A minibinder against a cro/C1-type helix-turn-helix protein

The target was a protein containing a helix-turn-helix domain of the cro/C1 type, a fold commonly associated with DNA binding. The site was a stretch of helical surface flanked by loops, mixing hydrophobic and polar side chains.

Target sequence: MTPFGLKIRELRQNRNISQKKMANDIGVSPAYLSALEHGKKGQPSFVMVQRIITYFNIIWDEADELINLAGRSHPRVVIDTSGLSSEATLFANRLSKEINRLSKEEIIMLMHILNQSSMT

Starting binder, 77 residues: MTKEEEAILLLEVFENLAKYLASGGKGMKSTKEELKDFISMLISRMESFIKNYPEMEETNKKLEEKIEFLKEALKAL

Computed backbone of the complex, before any changes:
């Protein structure tokens, strides 16, 4: 489950819209929409995100949140550490190899550190 | 959805698209066909808004300018 897929499901369910109806309305198969909600697709296209925004009539901060979630839901991420410190390079390479061993709690703790850093 | 909220939606979606095109498509990749289809749909929604809400004169002037931009973008794709 990706954060983007979970958000799409919440938006759809809060409006009492079935997957079949939404898929038909935005021009995709029900299988594609189900896979998107379950995080089994790669990063959605720019157009797909905008179609969803227009479908749900999402404006301002909620639209920005959806765009950000889409950008952060790519299952293959490249971290370019060229020009960064040796510590950053080592960390990125280690994270790439070890992320699958981190518990949910450990990942949440790391996210808290990142959130604190962006707030300073 | 109010007419004021729909106007905000159309203008915000336009801004997202304009930024995407100006960047050369950085970030979430879309095909030329997807872009053409979406731009055409956005133009149609803007035209329908103007027809449905002729009283929103300042908004409609902005939308007409955006429609012209979108039509030129279609030619360039």
């Amino acid at each position: 489950m990706t954060p983007f897929g979970l958000k799409i499901r919440e938006l759809r369910q809060n409006r009492n819209i079935s997957q079949k109806k939404m898929a038909n309305d935005i021009g995709v198969s029900p299988a594609y929409l189900s896979a998107l909600e379950h995080g089994k697709k790669g990063q959605p296209s720019f157009v797909m995100v905008q179609r969803i925004i227009t479908y749900f009539n999402i404006i301002w901060d909620e639209a920005d949140e959806l765009i950000n979630l889409a950008g952060r839901s790519h299952p293959r991420v490249v971290i370019d550490t060229s020009g960064l410190s040796s510590e950053a390079t080592l960390f990125a390479n280690r994270l790439s190899k070890e992320i699958n061993r981190l518990s949910k709690e450990e990942i949440i703790m790391l996210m808290h550190i990142l959130n604190q850093s962006s707030m300073t | 959805m109010t007419k004021e909220e729909e106007a905000i939606l159309l203008l915000e979606v336009f801004e997202n698209l304009a930024k995407y095109l100006a960047s050369g498509g950085k970030g979430m990749k879309s095909t030329k066909e997807e872009l053409k289809d979406f731009i055409s749909m956005l133009i149609s929604r803007m035209e329908s808004f103007i027809k449905n809400y002729p009283e929103m004169e300042e908004t409609n002037k902005k939308l007409e300018e955006k429609i012209e931009f979108l039509k030129e973008a279609l030619k360039a794709l």

The binder's first helix lay against the target's Phe46, Gln50, Ile53 and Thr54 and a loop bearing Asn57, Ile59 and Trp60. The binder's following loop and second helix covered the target around Ser45, Phe46 and Val47. All structures and binding changes here were computed by structure prediction, and none was measured. Each step made substitutions in the best binder so far, the current lead, and was judged against it.

The first step combined Tyr20 to Trp with Phe38 to Met, and the variant was expected to bind more weakly than the starting design. Trp20 still met the target's Phe46, and Met38, in the second helix, still met its Val47, Gln50 and Arg51. Elsewhere the binder's Met41 and Arg45 gained contacts, while its Glu12 stopped packing against the target's Trp60. Flexible methionine may have filled the space less well than a ring, but the two effects could not be separated.

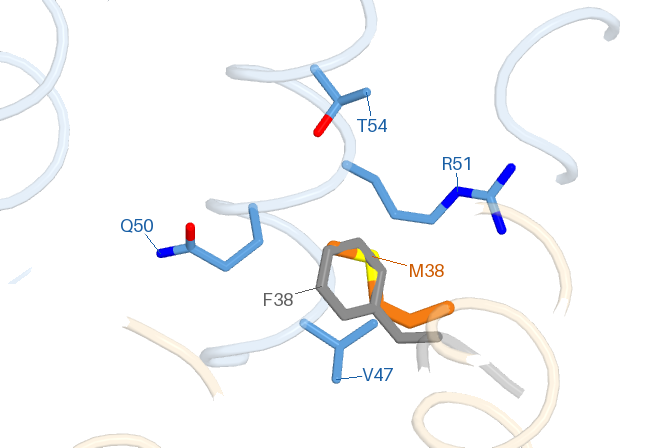
Phe38 to Met beside the target's Val47, Gln50, Arg51 and Thr54, with the old side chain gray, the new one orange and target residues blue. The close-ups each come from a single predicted structure, whose polar contacts are dashed; the text counts only contacts that most of the models share.

Glu5 to Gln, together with Arg45 to Ile, also scored below the lead in predicted binding. In the first helix, Glu5 had rested on the target's Ile59, which Gln5 only grazed. In the second, Arg45 had brushed the target's Thr54 and Asn57, whereas the shorter, nonpolar Ile45 made no lasting contact. Either loss could have mattered.

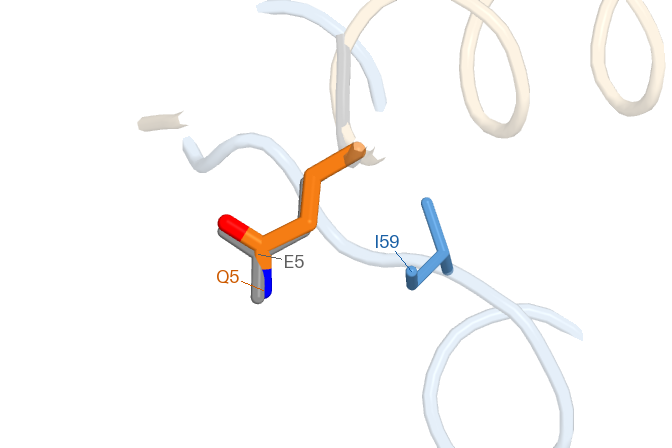
Glu5 to Gln beside the target's Ile59.

Following Met1 to Gln and Val13 to Thr, modelled binding was enhanced, and this variant became the current lead. The new residues kept their predecessors' partners: Gln1, at the binder's N-terminus, lay on the target's Asn57, and Thr13, in the first helix, on its Thr54. The binder's Arg45 gained a hydrogen bond to Asn57, although its Asn16 lost contact with the target's Gln50. Both substitutions put a polar group beside a polar partner, a plausible benefit that this step could not assign to either.

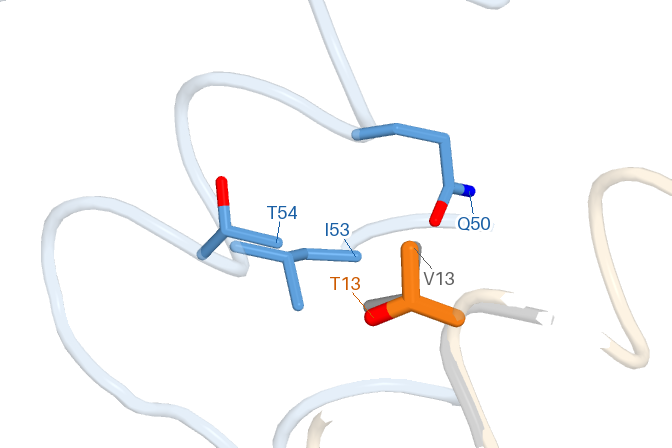
Val13 to Thr near the target's Gln50, Ile53 and Thr54.

With the reversal of Gln1 to Met, the binder's predicted hold loosened. Both side chains lay against the target's Asn57, so the contacts did not explain the difference. The comparison did show that glutamine contributed in this background, perhaps because an amide suited the neighboring asparagine better than a thioether. Gln1 stayed.

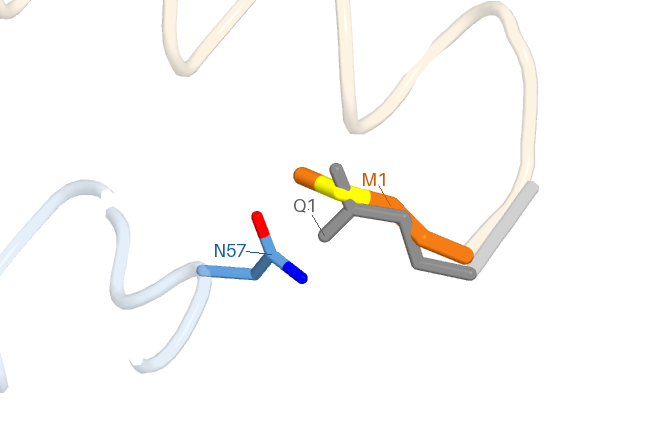
Gln1 to Met beside the target's Asn57.

The variant carrying Leu9 to Trp and Glu34 to Ile showed greatly reduced binding in the prediction, and could not be placed reliably on the target. Leu9, in the first helix, had nestled among the target's Thr54, Asn57 and Ile59. Glu34, in the second, had hydrogen-bonded to the target's Ser45 and leaned on its Val47. An indole may have been too bulky for the first site, and isoleucine's side chain could not supply the hydrogen bond at the second.

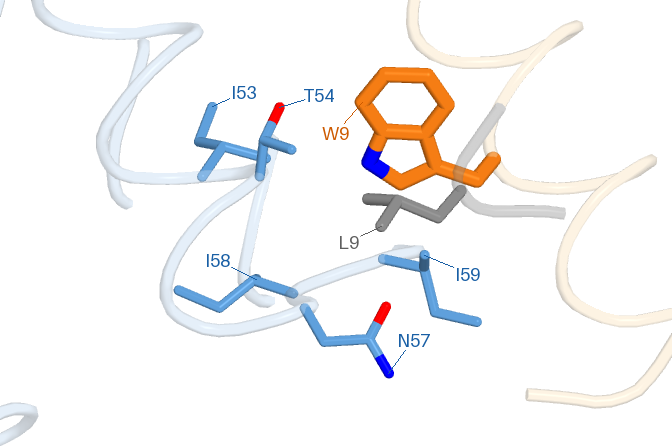
Leu9 to Trp among the target's Ile53, Thr54, Asn57, Ile58 and Ile59.

The Met28 to Asn variant was expected to bind about as well as the current lead, and Met28 was retained. From the binder's loop, methionine had touched the target's Gln43, Ser45, Phe46 and Ala70. Asparagine gave up the packing on Phe46 and Ala70 but added a hydrogen bond to Gln43, and the main-chain hydrogen bond to Phe46 survived. The polar gain may have offset the lost hydrophobic contact.

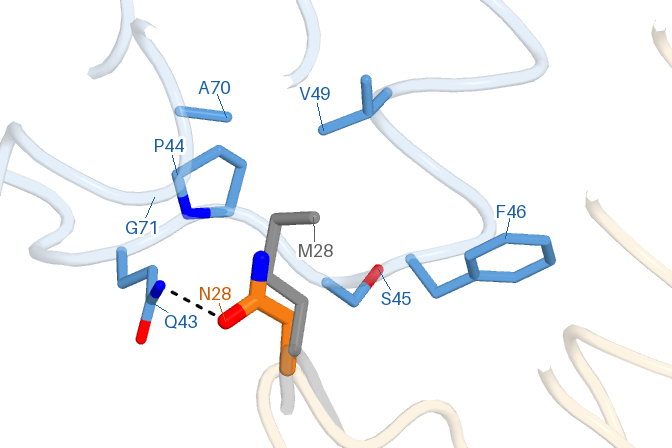
Met28 to Asn near the target's Gln43, Ser45, Phe46 and Ala70.

Leu35 to Gln came out weaker than the lead in computed binding. Leucine, in the second helix, had packed against the target's Val47, and glutamine scarcely reached it. Valine's side chain offers an amide nothing to hydrogen-bond with, so this position seemed to call for a nonpolar residue.

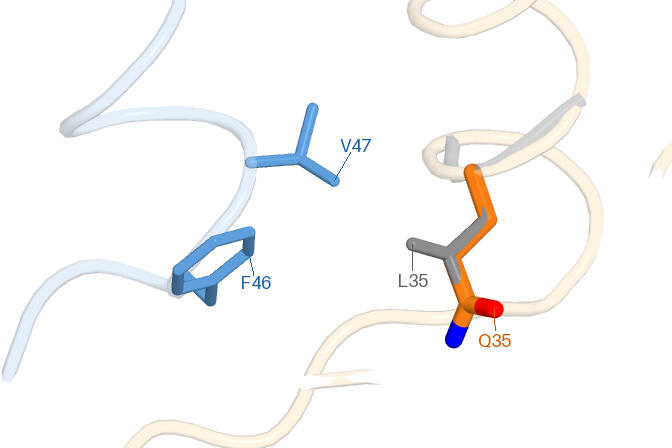
Leu35 to Gln beside the target's Phe46 and Val47.

After Glu12 to Met and Ser30 to Phe, predicted binding fell sharply, and no dependable arrangement of the complex emerged. Glu12, in the first helix, had hydrogen-bonded to both the backbone and the side chain of the target's Trp60. Ser30, in the loop, had bonded to the target's backbone at Phe46 and Val47. The pair thus replaced polar anchors at both ends of the site with hydrophobic groups, and either change might have sufficed.

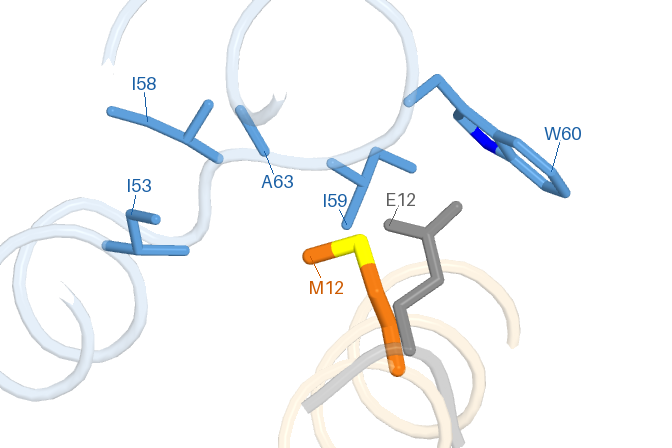
Glu12 to Met near the target's Ile58, Ile59, Trp60 and Ala63.

When Met28 to Tyr and Glu34 to Val were both present, the modelled hold loosened greatly, again leaving the binder's position uncertain. Tyrosine may have crowded the target's surface around Gln43 and Phe46, where the smaller asparagine had been tolerated. Valine removed the carboxylate that had bonded to the target's Ser45. Both hydrophobic replacements of Glu34 had now fared badly, though neither was tried alone.

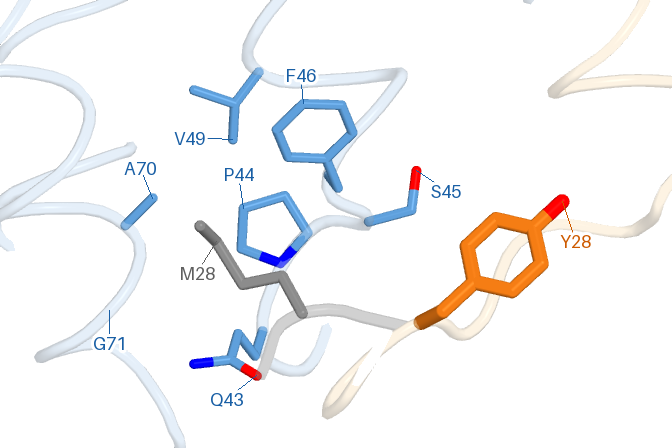
Met28 to Tyr near the target's Gln43, Ser45, Phe46 and Ala70, with the variant laid onto the earlier design's pose.

The Glu12 to Asp variant showed much poorer predicted binding. Aspartate kept the bond to the backbone of the target's Trp60 and touched Ile59 and Trp60, but lost the bond to the tryptophan side chain. The binder's Glu5, Asn16 and Met28 lost packing on the target's Ile59, Phe46 and Ser45, respectively, while Asn16 picked up the target's Ile67. Since the charge was unchanged, reach was the likely issue: a side chain shorter by one methylene may have pulled the helix out of position.

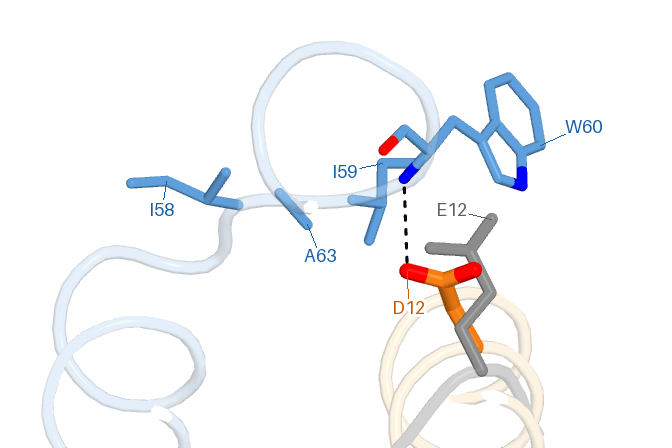
Glu12 to Asp near the target's Ile58, Ile59, Trp60 and Ala63.

The Phe38 to Tyr variant was expected to bind less well than the current lead. Tyrosine kept the ring's contacts with the target's Val47, Gln50 and Arg51 and added Thr54, so lost packing was not the explanation. Its hydroxyl formed no hydrogen bond with the target, and may have been partly buried without compensation.

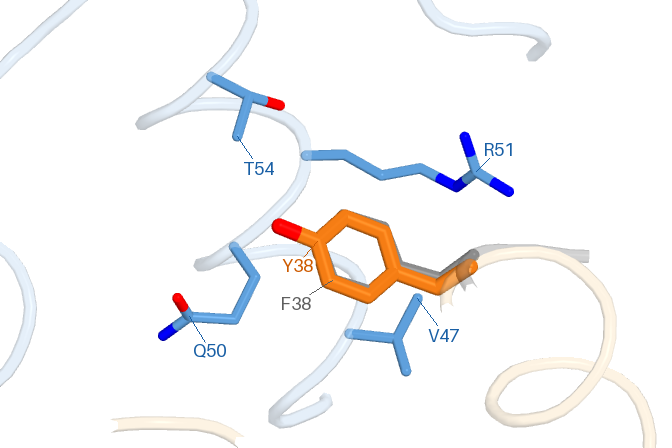
Phe38 to Tyr among the target's Val47, Gln50, Arg51 and Thr54.

Leu9 to Arg ranked far below the lead in predicted binding and yielded no trustworthy model of the complex. This single substitution showed how sensitive the position was. A long, charged side chain probably could not occupy the space that leucine had filled between the target's Thr54, Asn57 and Ile59.

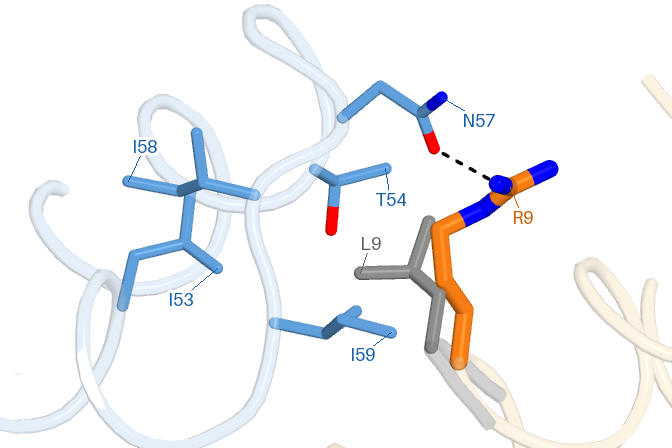
Leu9 to Arg among the target's Ile53, Thr54, Asn57, Ile58 and Ile59.

Following Gln1 to Glu and Arg45 to Lys, computed binding was much reduced. Glu1 stayed on the target's Asn57 and even added a hydrogen bond to it. Arg45, however, had bonded to both Asn57 and the backbone of the target's Thr54, and Lys45 made no persistent contact. The binder's Glu5 also left the target's Ile59, and its Met28 lost the main-chain bond to Phe46. Lysine's lack of a broad guanidinium group was a plausible cause, although the new charge at position 1 could not be excluded.

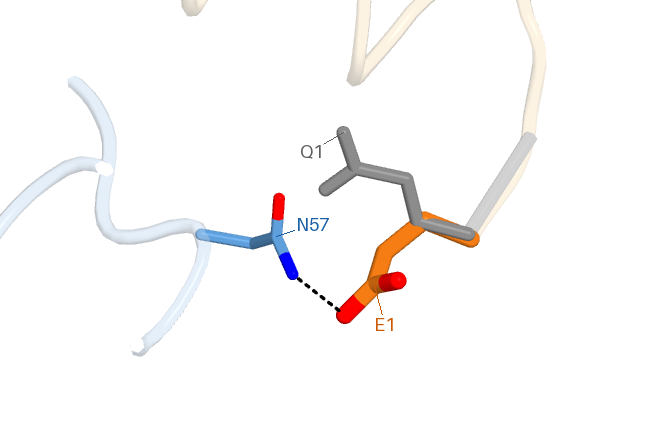
Gln1 to Glu beside the target's Asn57, with the old binder laid onto the new pose.

With Asn16 to Ser in place, the binder's hold was predicted to loosen. Both residues, in the first helix, touched only the target's Phe46, so the contacts gave no clear reason. The smaller serine may simply have covered less of the surface.

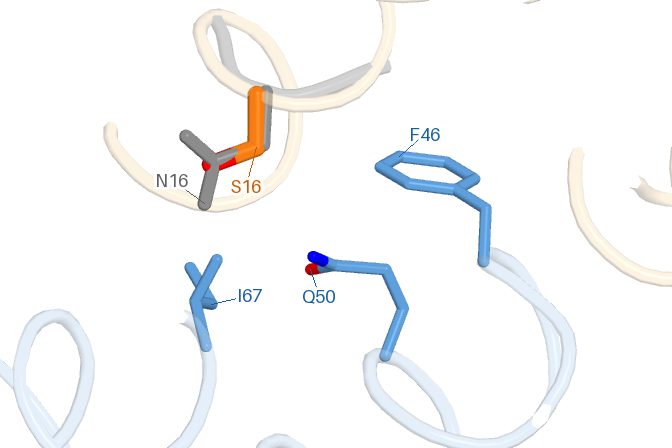
Asn16 to Ser near the target's Phe46, Gln50 and Ile67.

The variant with Leu9 to His and Tyr20 to Leu showed a large drop in modelled binding, with no convincing placement on the target. Histidine put a polar ring where leucine had met the target's Ile59, while Leu20 removed the aromatic partner of the target's Phe46. The blame could not be divided, but the result fitted a need for an aliphatic residue of moderate size at position 9.

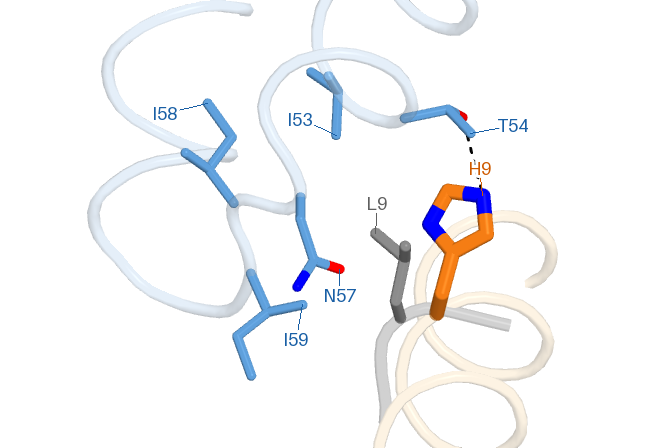
Leu9 to His among the target's Ile53, Thr54, Asn57, Ile58 and Ile59.

The Asn16 to Arg variant was expected to bind more strongly, and it became the current lead. Asparagine had touched only the target's Phe46, whereas arginine also lay against Gln50 and Ile67 and hydrogen-bonded to Gln50. The binder's Leu17 lost its contact with Phe46, evidently an affordable price. Together with the serine result, this suggested that the position rewarded length, with an aliphatic stem for packing and a polar tip for bonding.

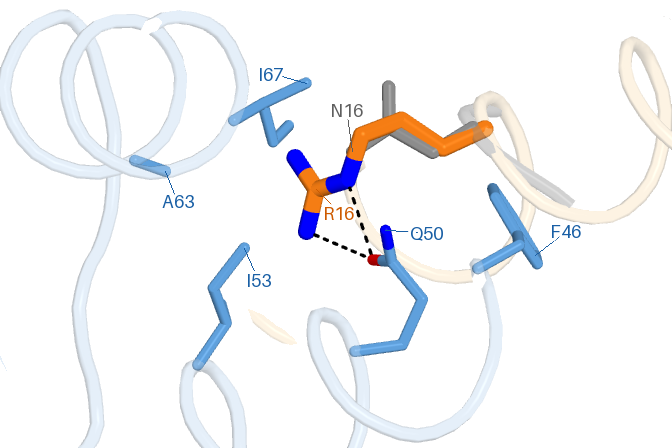
Asn16 to Arg near the target's Phe46, Gln50, Ile53, Ala63 and Ile67.

Phe38 to Met, made alone in this lead, scored far lower in predicted binding. Phenylalanine had spanned the target's Val47, Gln50, Arg51 and Thr54, while methionine shifted toward Phe46 and abandoned Arg51 and Thr54. The binder's Thr13 and Arg45 lost their contacts with Thr54 as well, and its Met28 lost the main-chain bond to Phe46. The rigid ring appeared to help seat the whole binder.

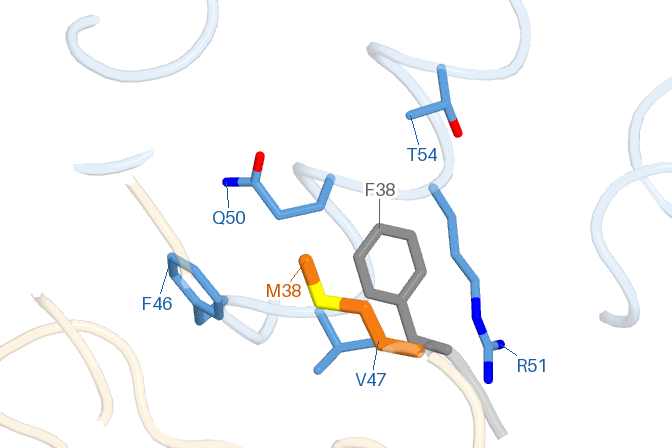
Phe38 to Met among the target's Phe46, Val47, Gln50, Arg51 and Thr54.

The best design overall carried Met1 to Gln, Val13 to Thr and Asn16 to Arg. It was predicted to bind far better than the starting design, with a confidently modelled interface.

Final binder: QTKEEEAILLLETFERLAKYLASGGKGMKSTKEELKDFISMLISRMESFIKNYPEMEETNKKLEEKIEFLKEALKAL

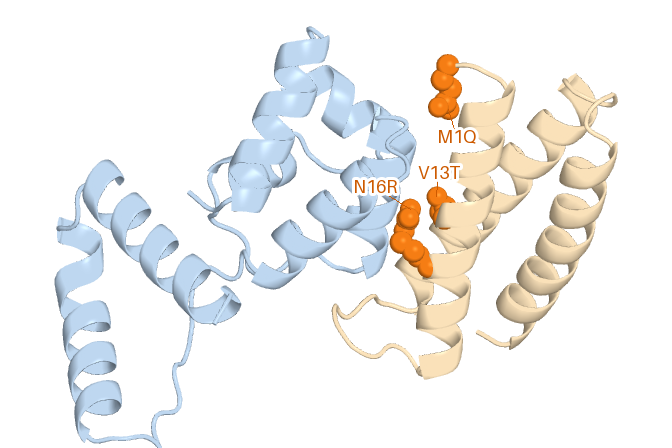
The final complex, with the target pale blue, the binder pale orange and the side chains that differ from the start as orange spheres.

The predictions favored a binder with well-fitted hydrophobic residues and polar anchors of the right reach. Binder position 9 called for leucine beside the target's Ile59, position 35 for leucine on its Val47, and position 38 for phenylalanine across Val47, Gln50, Arg51 and Thr54. Glutamate at position 12 suited the target's Trp60, arginine at 16 its Phe46, Gln50 and Ile67, and glutamine at 1 its Asn57. Evidence from paired substitutions, which was less certain, supported keeping the binder's Ser30, Glu34 and Arg45 as hydrogen-bonding partners and its Tyr20 on the target's Phe46. Thr13 was carried along without a separate test, and position 28 accepted methionine or asparagine. The changes to avoid were charge, and probably bulk, at position 9, shorter side chains at 12 and 16, an amide at 35, and an added hydroxyl or the loss of the ring at 38.